# Editing a minibinder against peptide deformylase

The target is peptide deformylase from an unclassified Candidatus Omnitrophota organism.

Target sequence: MTELKILTFPTVILRKKASIVEGVSEEIRCLIADMAAVMYLNKGVGLAATQVGILKKVAVIDVGDGLVKLINPVIVKKEGLEIEEEGCLSVPDVHVKVKRAKRVTVSFLSDDWATQEVTAGGLFARAIQHELDHLSGRLILDYLNPLRKALLYLDVANMRYSSKGSKFSS

Starting binder sequence: QPPRTIVEVEITPEETFVVVRQGDYLPSIMIDRETNQFVVGRRPLSMSPEEIRRIDRARLRAQIEAARRAQ

All structures and outcomes here come from computational predictions of the binding interface, and none has been measured.

## Round 1: N36H

Problem: With the starting design as the reference, what does N36H do in the binder's fourth strand?

Solution: The edit is expected to enhance affinity, and the variant becomes the reference. Like Asn36, His36 packs against target Arg15 and hydrogen-bonds to target Lys149. The unchanged contacts leave the gain unexplained, though the ring may offer a broader packing surface while remaining polar.

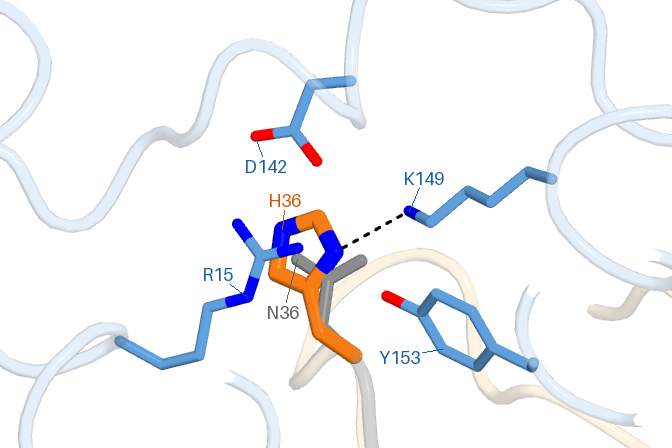
N36H beside target Arg15, Asp142, Lys149 and Tyr153, with the old side chain gray, the new one orange and target residues blue. Only one of the repeated predictions is pictured each time, with dashes for its possible hydrogen bonds; some don't hold up in repeat predictions, and the text doesn't count them.

## Round 2: P27L

Problem: How does P27L, in the binder's third strand, compare with the reference?

Solution: It ranks about the same and is not kept. Pro27 packs against target Leu154, whereas Leu27 rests on target Asn158. Trading one neighbor for another seems to bring no net benefit.

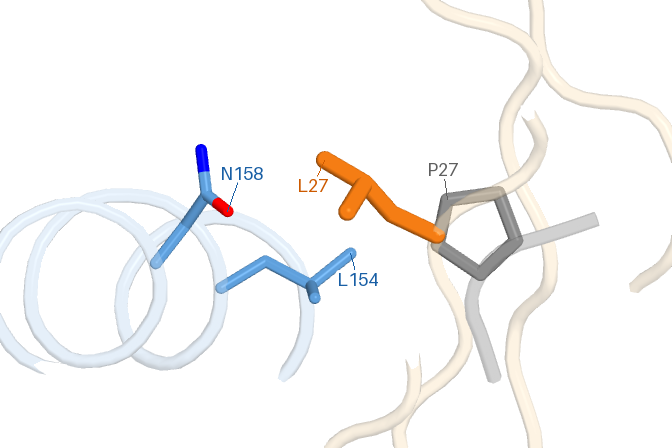
P27L with target Leu154 and Asn158.

## Round 3: V40F

Problem: What follows when V40F puts an aromatic ring on the fourth strand?

Solution: The design ranks higher, and Phe40 is carried forward. Val40 packs only against target Ala157, while Phe40 also reaches Asn158 and Tyr161, probably covering more of that helix face.

The pose shifts too. Binder Gln22 gains a hydrogen bond to target Asn158, binder Pro27 packs against that same residue, and binder Ile31 meets target Lys149.

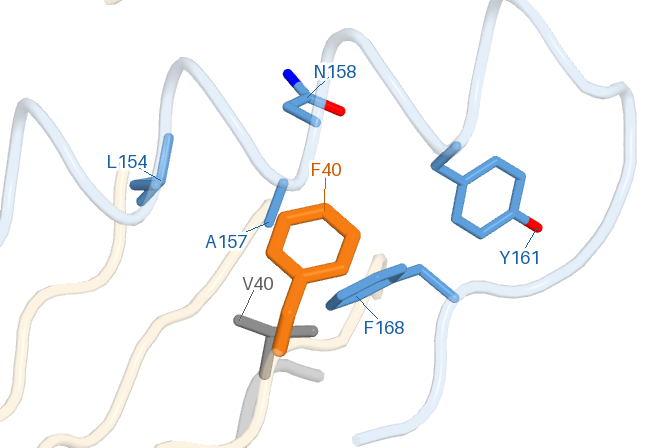
V40F with target Leu154, Ala157, Asn158, Tyr161 and Phe168.

## Round 4: P27L

Problem: How does P27L fare with Phe40 in the binder?

Solution: Predicted affinity is essentially unchanged, so the reference stands. Pro27 now packs against target Leu154 and Asn158, and Leu27 retains only Leu154. Either nonpolar residue appears acceptable here.

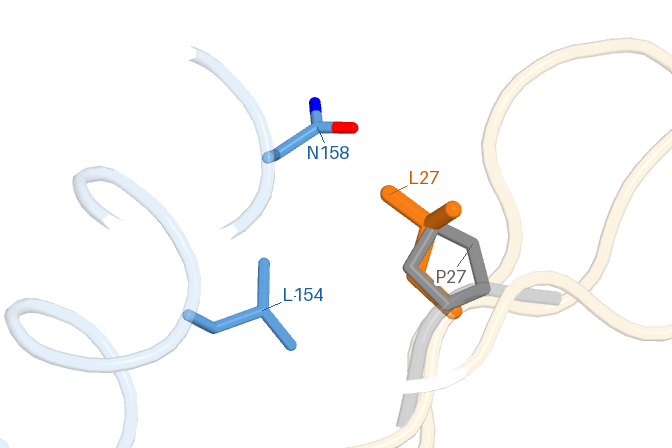
P27L alongside target Leu154 and Asn158.

## Round 5: V18A, I31L and R59L

Problem: What happens when V18A in the second strand, I31L in the third and R59L in the binder's helix come together?

Solution: The variant ranks far lower and is dropped. No reliable binding arrangement emerges. In the reference, Val18 packs against target Ala150, Ile31 lies on target Lys149, Ala150 and Tyr153, and Arg59 has no consistent partner on the target. The edits could disturb the interface or the binder's own fold, and none can be singled out.

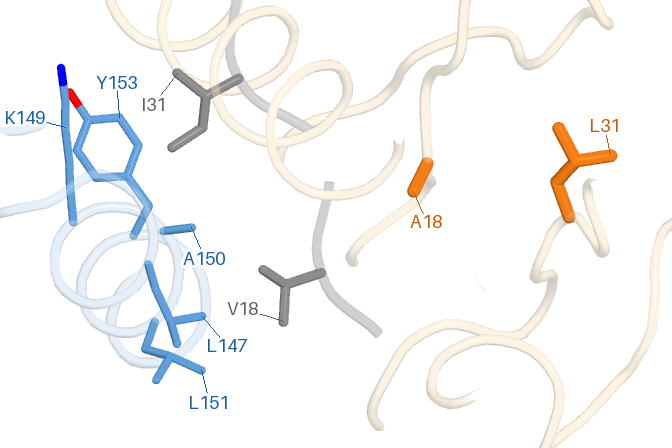
I31L and V18A laid onto the earlier design's pose, with target Leu147, Lys149, Ala150, Leu151 and Tyr153.

## Round 6: I31K

Problem: What is the effect of I31K, which places a positive charge on the third strand?

Solution: It is expected to reduce affinity sharply and is not adopted. The Lys31 variant cannot be placed on the target with confidence. Ile31 covers target Lys149, Ala150 and Tyr153, so lysine would plausibly bring its charge into a largely nonpolar patch, close to another positive side chain.

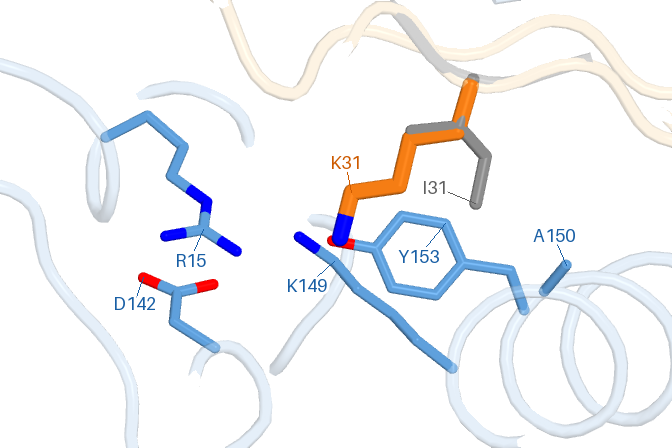
I31K laid onto the earlier design's pose, near target Arg15, Asp142, Lys149, Ala150 and Tyr153.

## Round 7: R4N, I29L and F38G

Problem: How does the binder respond to R4N near its N terminus, I29L in the third strand and F38G in the fourth?

Solution: It ranks much lower, and the reference stays. The prediction settles on no dependable complex. Previously, Arg4 packs against target Leu151 and forms a salt bridge with Asp155. Ile29 covers target Ala150, Tyr153 and Leu154, and Phe38 meets target Pro10 and Tyr153. Losing an entire aromatic side chain is a plausible cause, but the other edits may contribute.

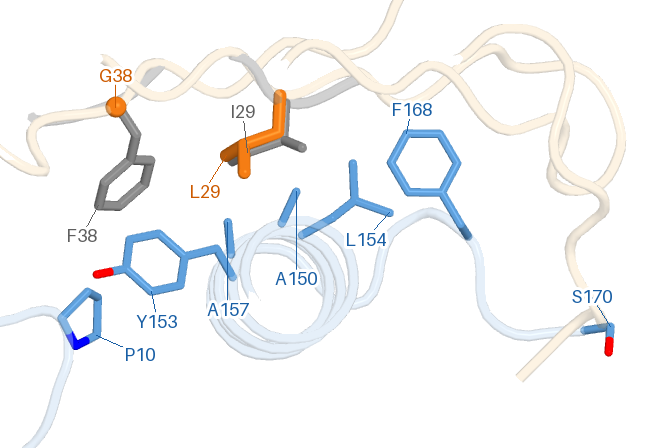
I29L and F38G, with target residues including Pro10, Ala150, Tyr153, Leu154 and Ala157.

## Round 8: V9L, S28L and V39T

Problem: Where do V9L, S28L and V39T, in the first, third and fourth strands, leave the design?

Solution: Together they are expected to reduce affinity, and they are set aside. Leu9 packs against target Leu147 as Val9 does. Binder residue 28 only grazes target Leu154 in either form, and residue 39 makes no lasting contact. Binder Ile11 loses its packing on target Leu147, which may matter but cannot be traced to a particular edit.

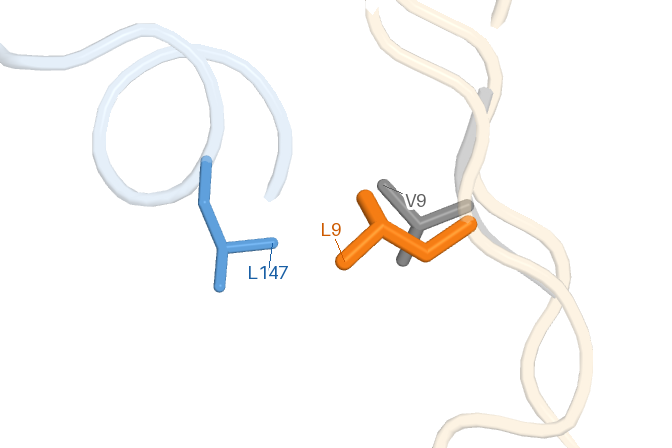
V9L next to target Leu147.

## Round 9: I31N

Problem: What does I31N, a neutral polar substitution in the third strand, do?

Solution: The design ranks far below the reference and is discarded. With Asn31, no trustworthy pose replaces the one in which Ile31 packs against target Lys149, Ala150 and Tyr153. Since both asparagine and lysine fare badly, the likely shared problem is the loss of a hydrophobic side chain.

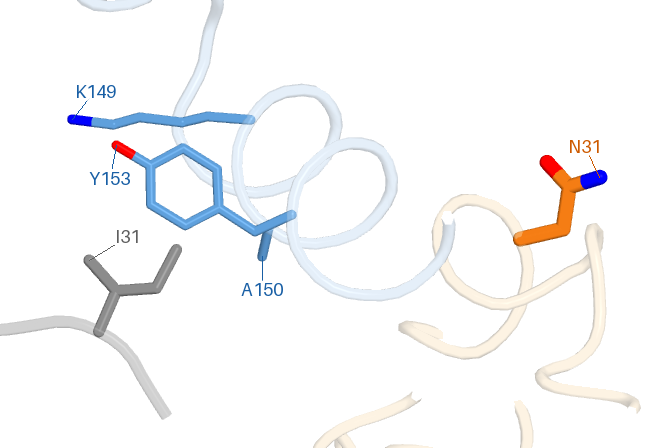
I31N laid onto the earlier design's pose, with target Lys149, Ala150 and Tyr153.

## Round 10: F40Q

Problem: How does F40Q, exchanging a fourth-strand ring for an amide, affect the design?

Solution: A large reduction in affinity is predicted, so Phe40 remains. Its packing against target Ala157, Asn158 and Tyr161 disappears, and Gln40 finds no stable contact. The binder shifts, with its Ile11 leaving target Leu147 and its Pro27 leaving target Leu154 and Asn158. The ring apparently helps hold the wider interface in place.

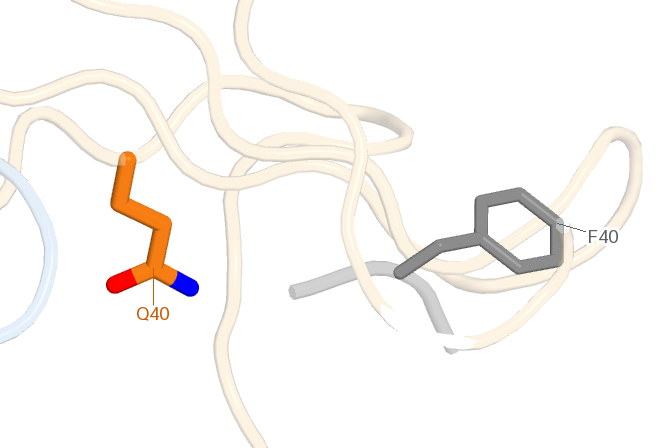
F40Q with the old binder laid onto the new pose, and no target residue close enough to be drawn.

## Round 11: R4L

Problem: What comes of R4L, which removes a charge from the binder's N-terminal loop?

Solution: The variant ranks roughly level with the reference and is not retained. Arg4 packs against target Leu151 and pairs with Asp155, while Leu4 merely brushes target Leu154, Asp155 and Asn158. Binder Pro27 also loses target Leu154, and binder Arg42 loses hydrogen bonds to target Asn158 and Ser162. These losses have little apparent cost, suggesting that the salt bridge is dispensable.

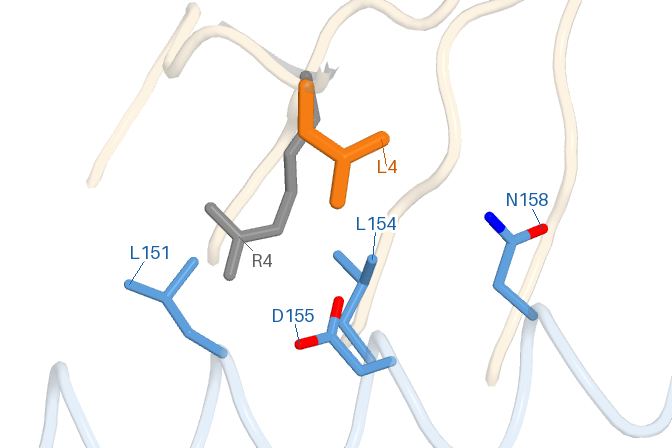
R4L with target Leu151, Leu154, Asp155 and Asn158.

## Round 12: V18A, P27L and I31L

Problem: What results from combining V18A in the second strand with P27L and I31L in the third?

Solution: The combination is expected to enhance affinity and becomes the reference. Ala18 gives up Val18's packing on target Ala150 and only skims Leu147. Leu27 keeps contact with target Leu154 and Asn158, and Leu31 with target Lys149, Ala150 and Tyr153.

Elsewhere, binder Thr16 gains target Ala150, binder His36 hydrogen-bonds to target Arg15, and binder Phe40 reaches target Leu154, although binder Ile11 loses target Leu147. The sheet may sit more snugly, but no single edit earns the credit. Round 5 also contains V18A and I31L, so their effect evidently depends on the accompanying edit, R59L there and P27L here.

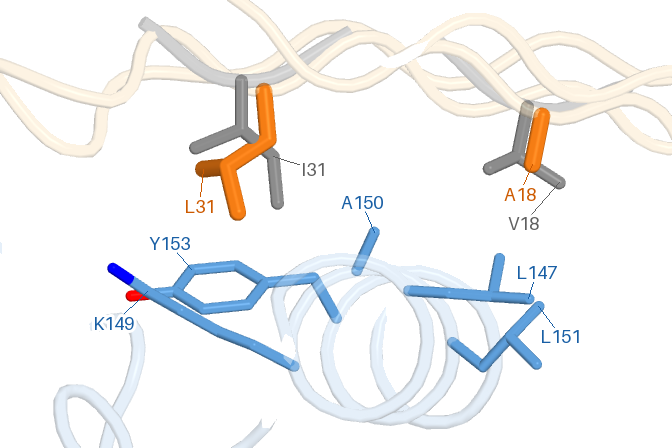
I31L and V18A with target Leu147, Lys149, Ala150, Leu151 and Tyr153.

## Round 13: F40S

Problem: How does the binder fare with F40S, a small polar residue in the fourth strand?

Solution: It ranks lower, and the edit is dropped. Phe40 spans target Leu154, Ala157, Asn158 and Tyr161, whereas Ser40 scarcely reaches Leu154 and Ala157. Binder Arg4, Gln22 and Tyr25 also lose their respective contacts with target Leu151, Asn158 and Lys167. Serine is probably too small and polar to cover this surface.

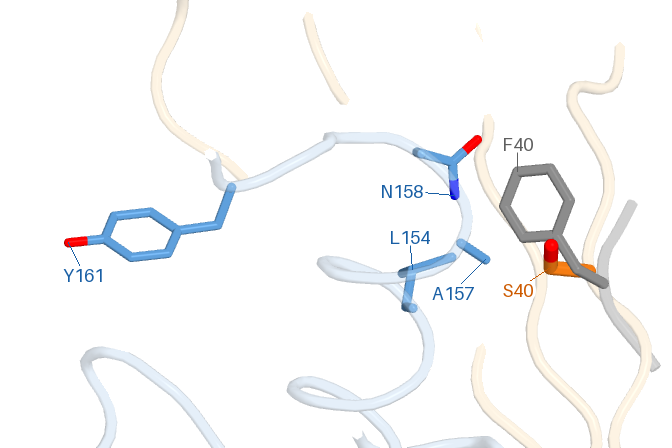
F40S with target Leu154, Ala157, Asn158 and Tyr161.

## Round 14: I6N, I29R and R42Y

Problem: What do I6N, I29R and R42Y, in the first, third and fourth strands, do together?

Solution: Expected affinity falls steeply, and the reference is kept. The variant has no convincing pose. In the reference, Ile6 lightly touches target Leu147 and Leu151, and Ile29 packs against target Ala150, Tyr153 and Leu154. Arg42 rests on target Tyr161 and hydrogen-bonds to Ser169 and the backbone of Lys167. Burying a charge at position 29 could be costly, as could disturbing those bonds, but the effects cannot be separated.

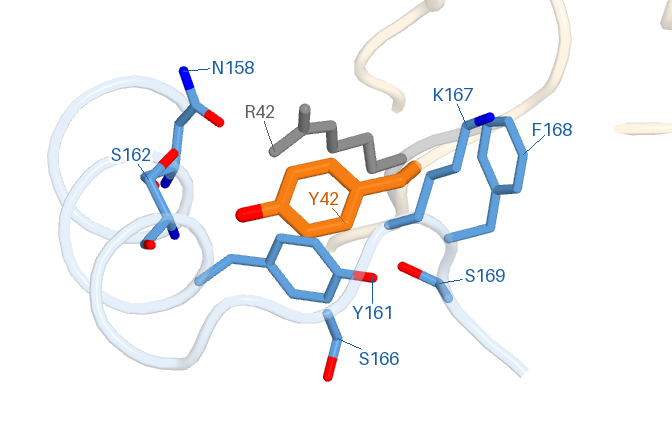
R42Y laid onto the earlier design's pose, with target residues including Tyr161, Lys167, Phe168 and Ser169.

## Round 15: H36G

Problem: What happens when H36G removes a side chain from the fourth strand?

Solution: The variant ranks far lower, so His36 stays. Histidine packs against target Arg15 and hydrogen-bonds to Arg15 and Lys149, while Gly36 has only a glancing contact with target Tyr153. Binder Leu31 also loses target Ala150. Glycine likely removes a polar anchor and may loosen the strand.

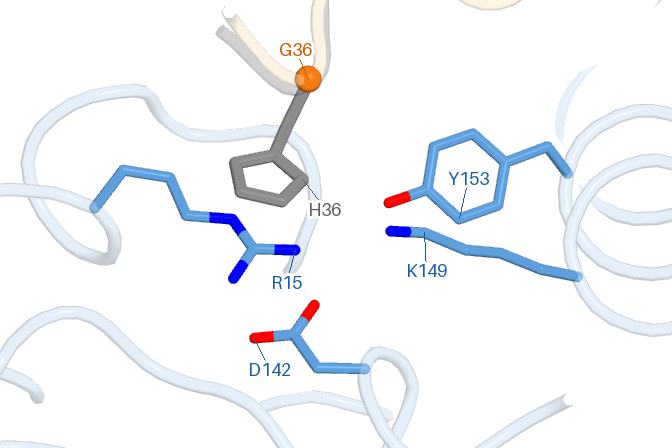
H36G with target Arg15, Asp142, Lys149 and Tyr153.

## Round 16: A18M, F40I and R43H

Problem: How does A18M in the second strand work out with F40I and R43H in the fourth?

Solution: This set is expected to reduce affinity greatly and is not carried forward. Met18 packs against target Leu147, Ala150, Leu151 and Leu154, well beyond alanine's reach. Ile40 keeps target Ala157 and Tyr161 but loses Leu154 and Asn158. His43 lacks Arg43's hydrogen bonds to the target backbone at Ser169 and Ser170.

Binder His36 gains packing and a hydrogen bond with target Asp142, while binder Arg4, Thr16 and Gln22 lose target Leu151, Ala150 and Asn158, respectively. Added contacts do not guarantee a higher rank, and the responsible edit remains uncertain.

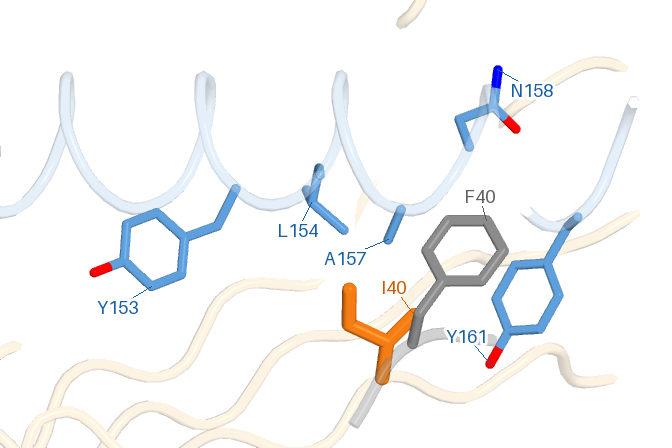
F40I with target Tyr153, Leu154, Ala157, Asn158 and Tyr161.

## Round 17: F38L

Problem: What is the effect of F38L, an aromatic-to-aliphatic change in the fourth strand?

Solution: The design ranks much lower, and Phe38 is retained. Phenylalanine packs against target Pro10 and Tyr153, but Leu38 keeps only Pro10. Binder Tyr25 also loses target Lys167 and Phe168, and binder Leu31 loses target Lys149. Hydrophobicity alone seems insufficient, perhaps because reaching Tyr153 takes the broader ring.

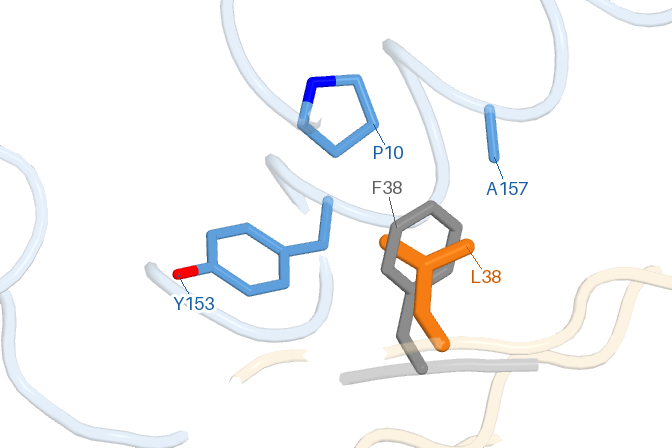
F38L with target Pro10, Tyr153 and Ala157.

## The resulting design

The best design overall comes from round 12 and carries V18A, P27L, I31L, N36H and V40F. It ranks far higher than the start and has a confidently predicted interface.

Final binder sequence: QPPRTIVEVEITPEETFAVVRQGDYLLSIMLDRETHQFVFGRRPLSMSPEEIRRIDRARLRAQIEAARRAQ

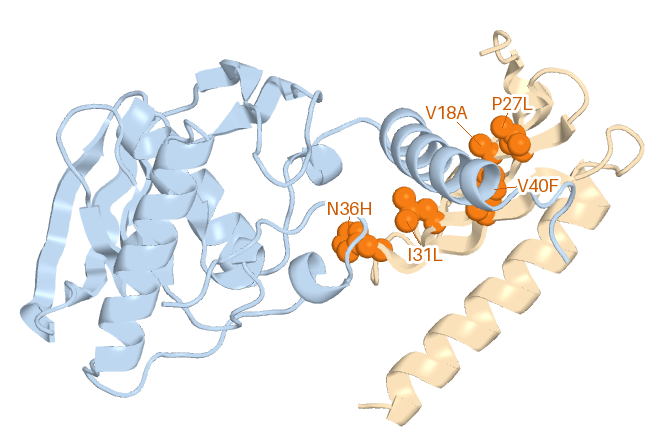
The final complex, with the target pale blue, the binder pale orange and side chains that differ from the start as orange spheres.

## What this target wants from a binder

The predictions favor a sheet that lays hydrophobic side chains along the target helix from Leu147 to Tyr161. Phenylalanine is preferred at binder position 40, over target Leu154, Ala157, Asn158 and Tyr161, and at position 38, against target Pro10 and Tyr153. Binder position 31 favors isoleucine or leucine. Neighboring Ile29 covers target Ala150, Tyr153 and Leu154, though it is never edited alone.

At the edges, the predictions favor histidine at binder position 36, hydrogen-bonding to target Arg15 and Lys149. Binder Arg42 and Arg43 bond to the target's C-terminal loop, but their individual importance is untested. Binder positions 4 and 27 appear more tolerant, and alanine at 18 is supported only alongside Leu27 and Leu31.

The models argue against polar or charged residues at binder position 31, small or polar ones at 40, leucine at 38 and glycine at 36.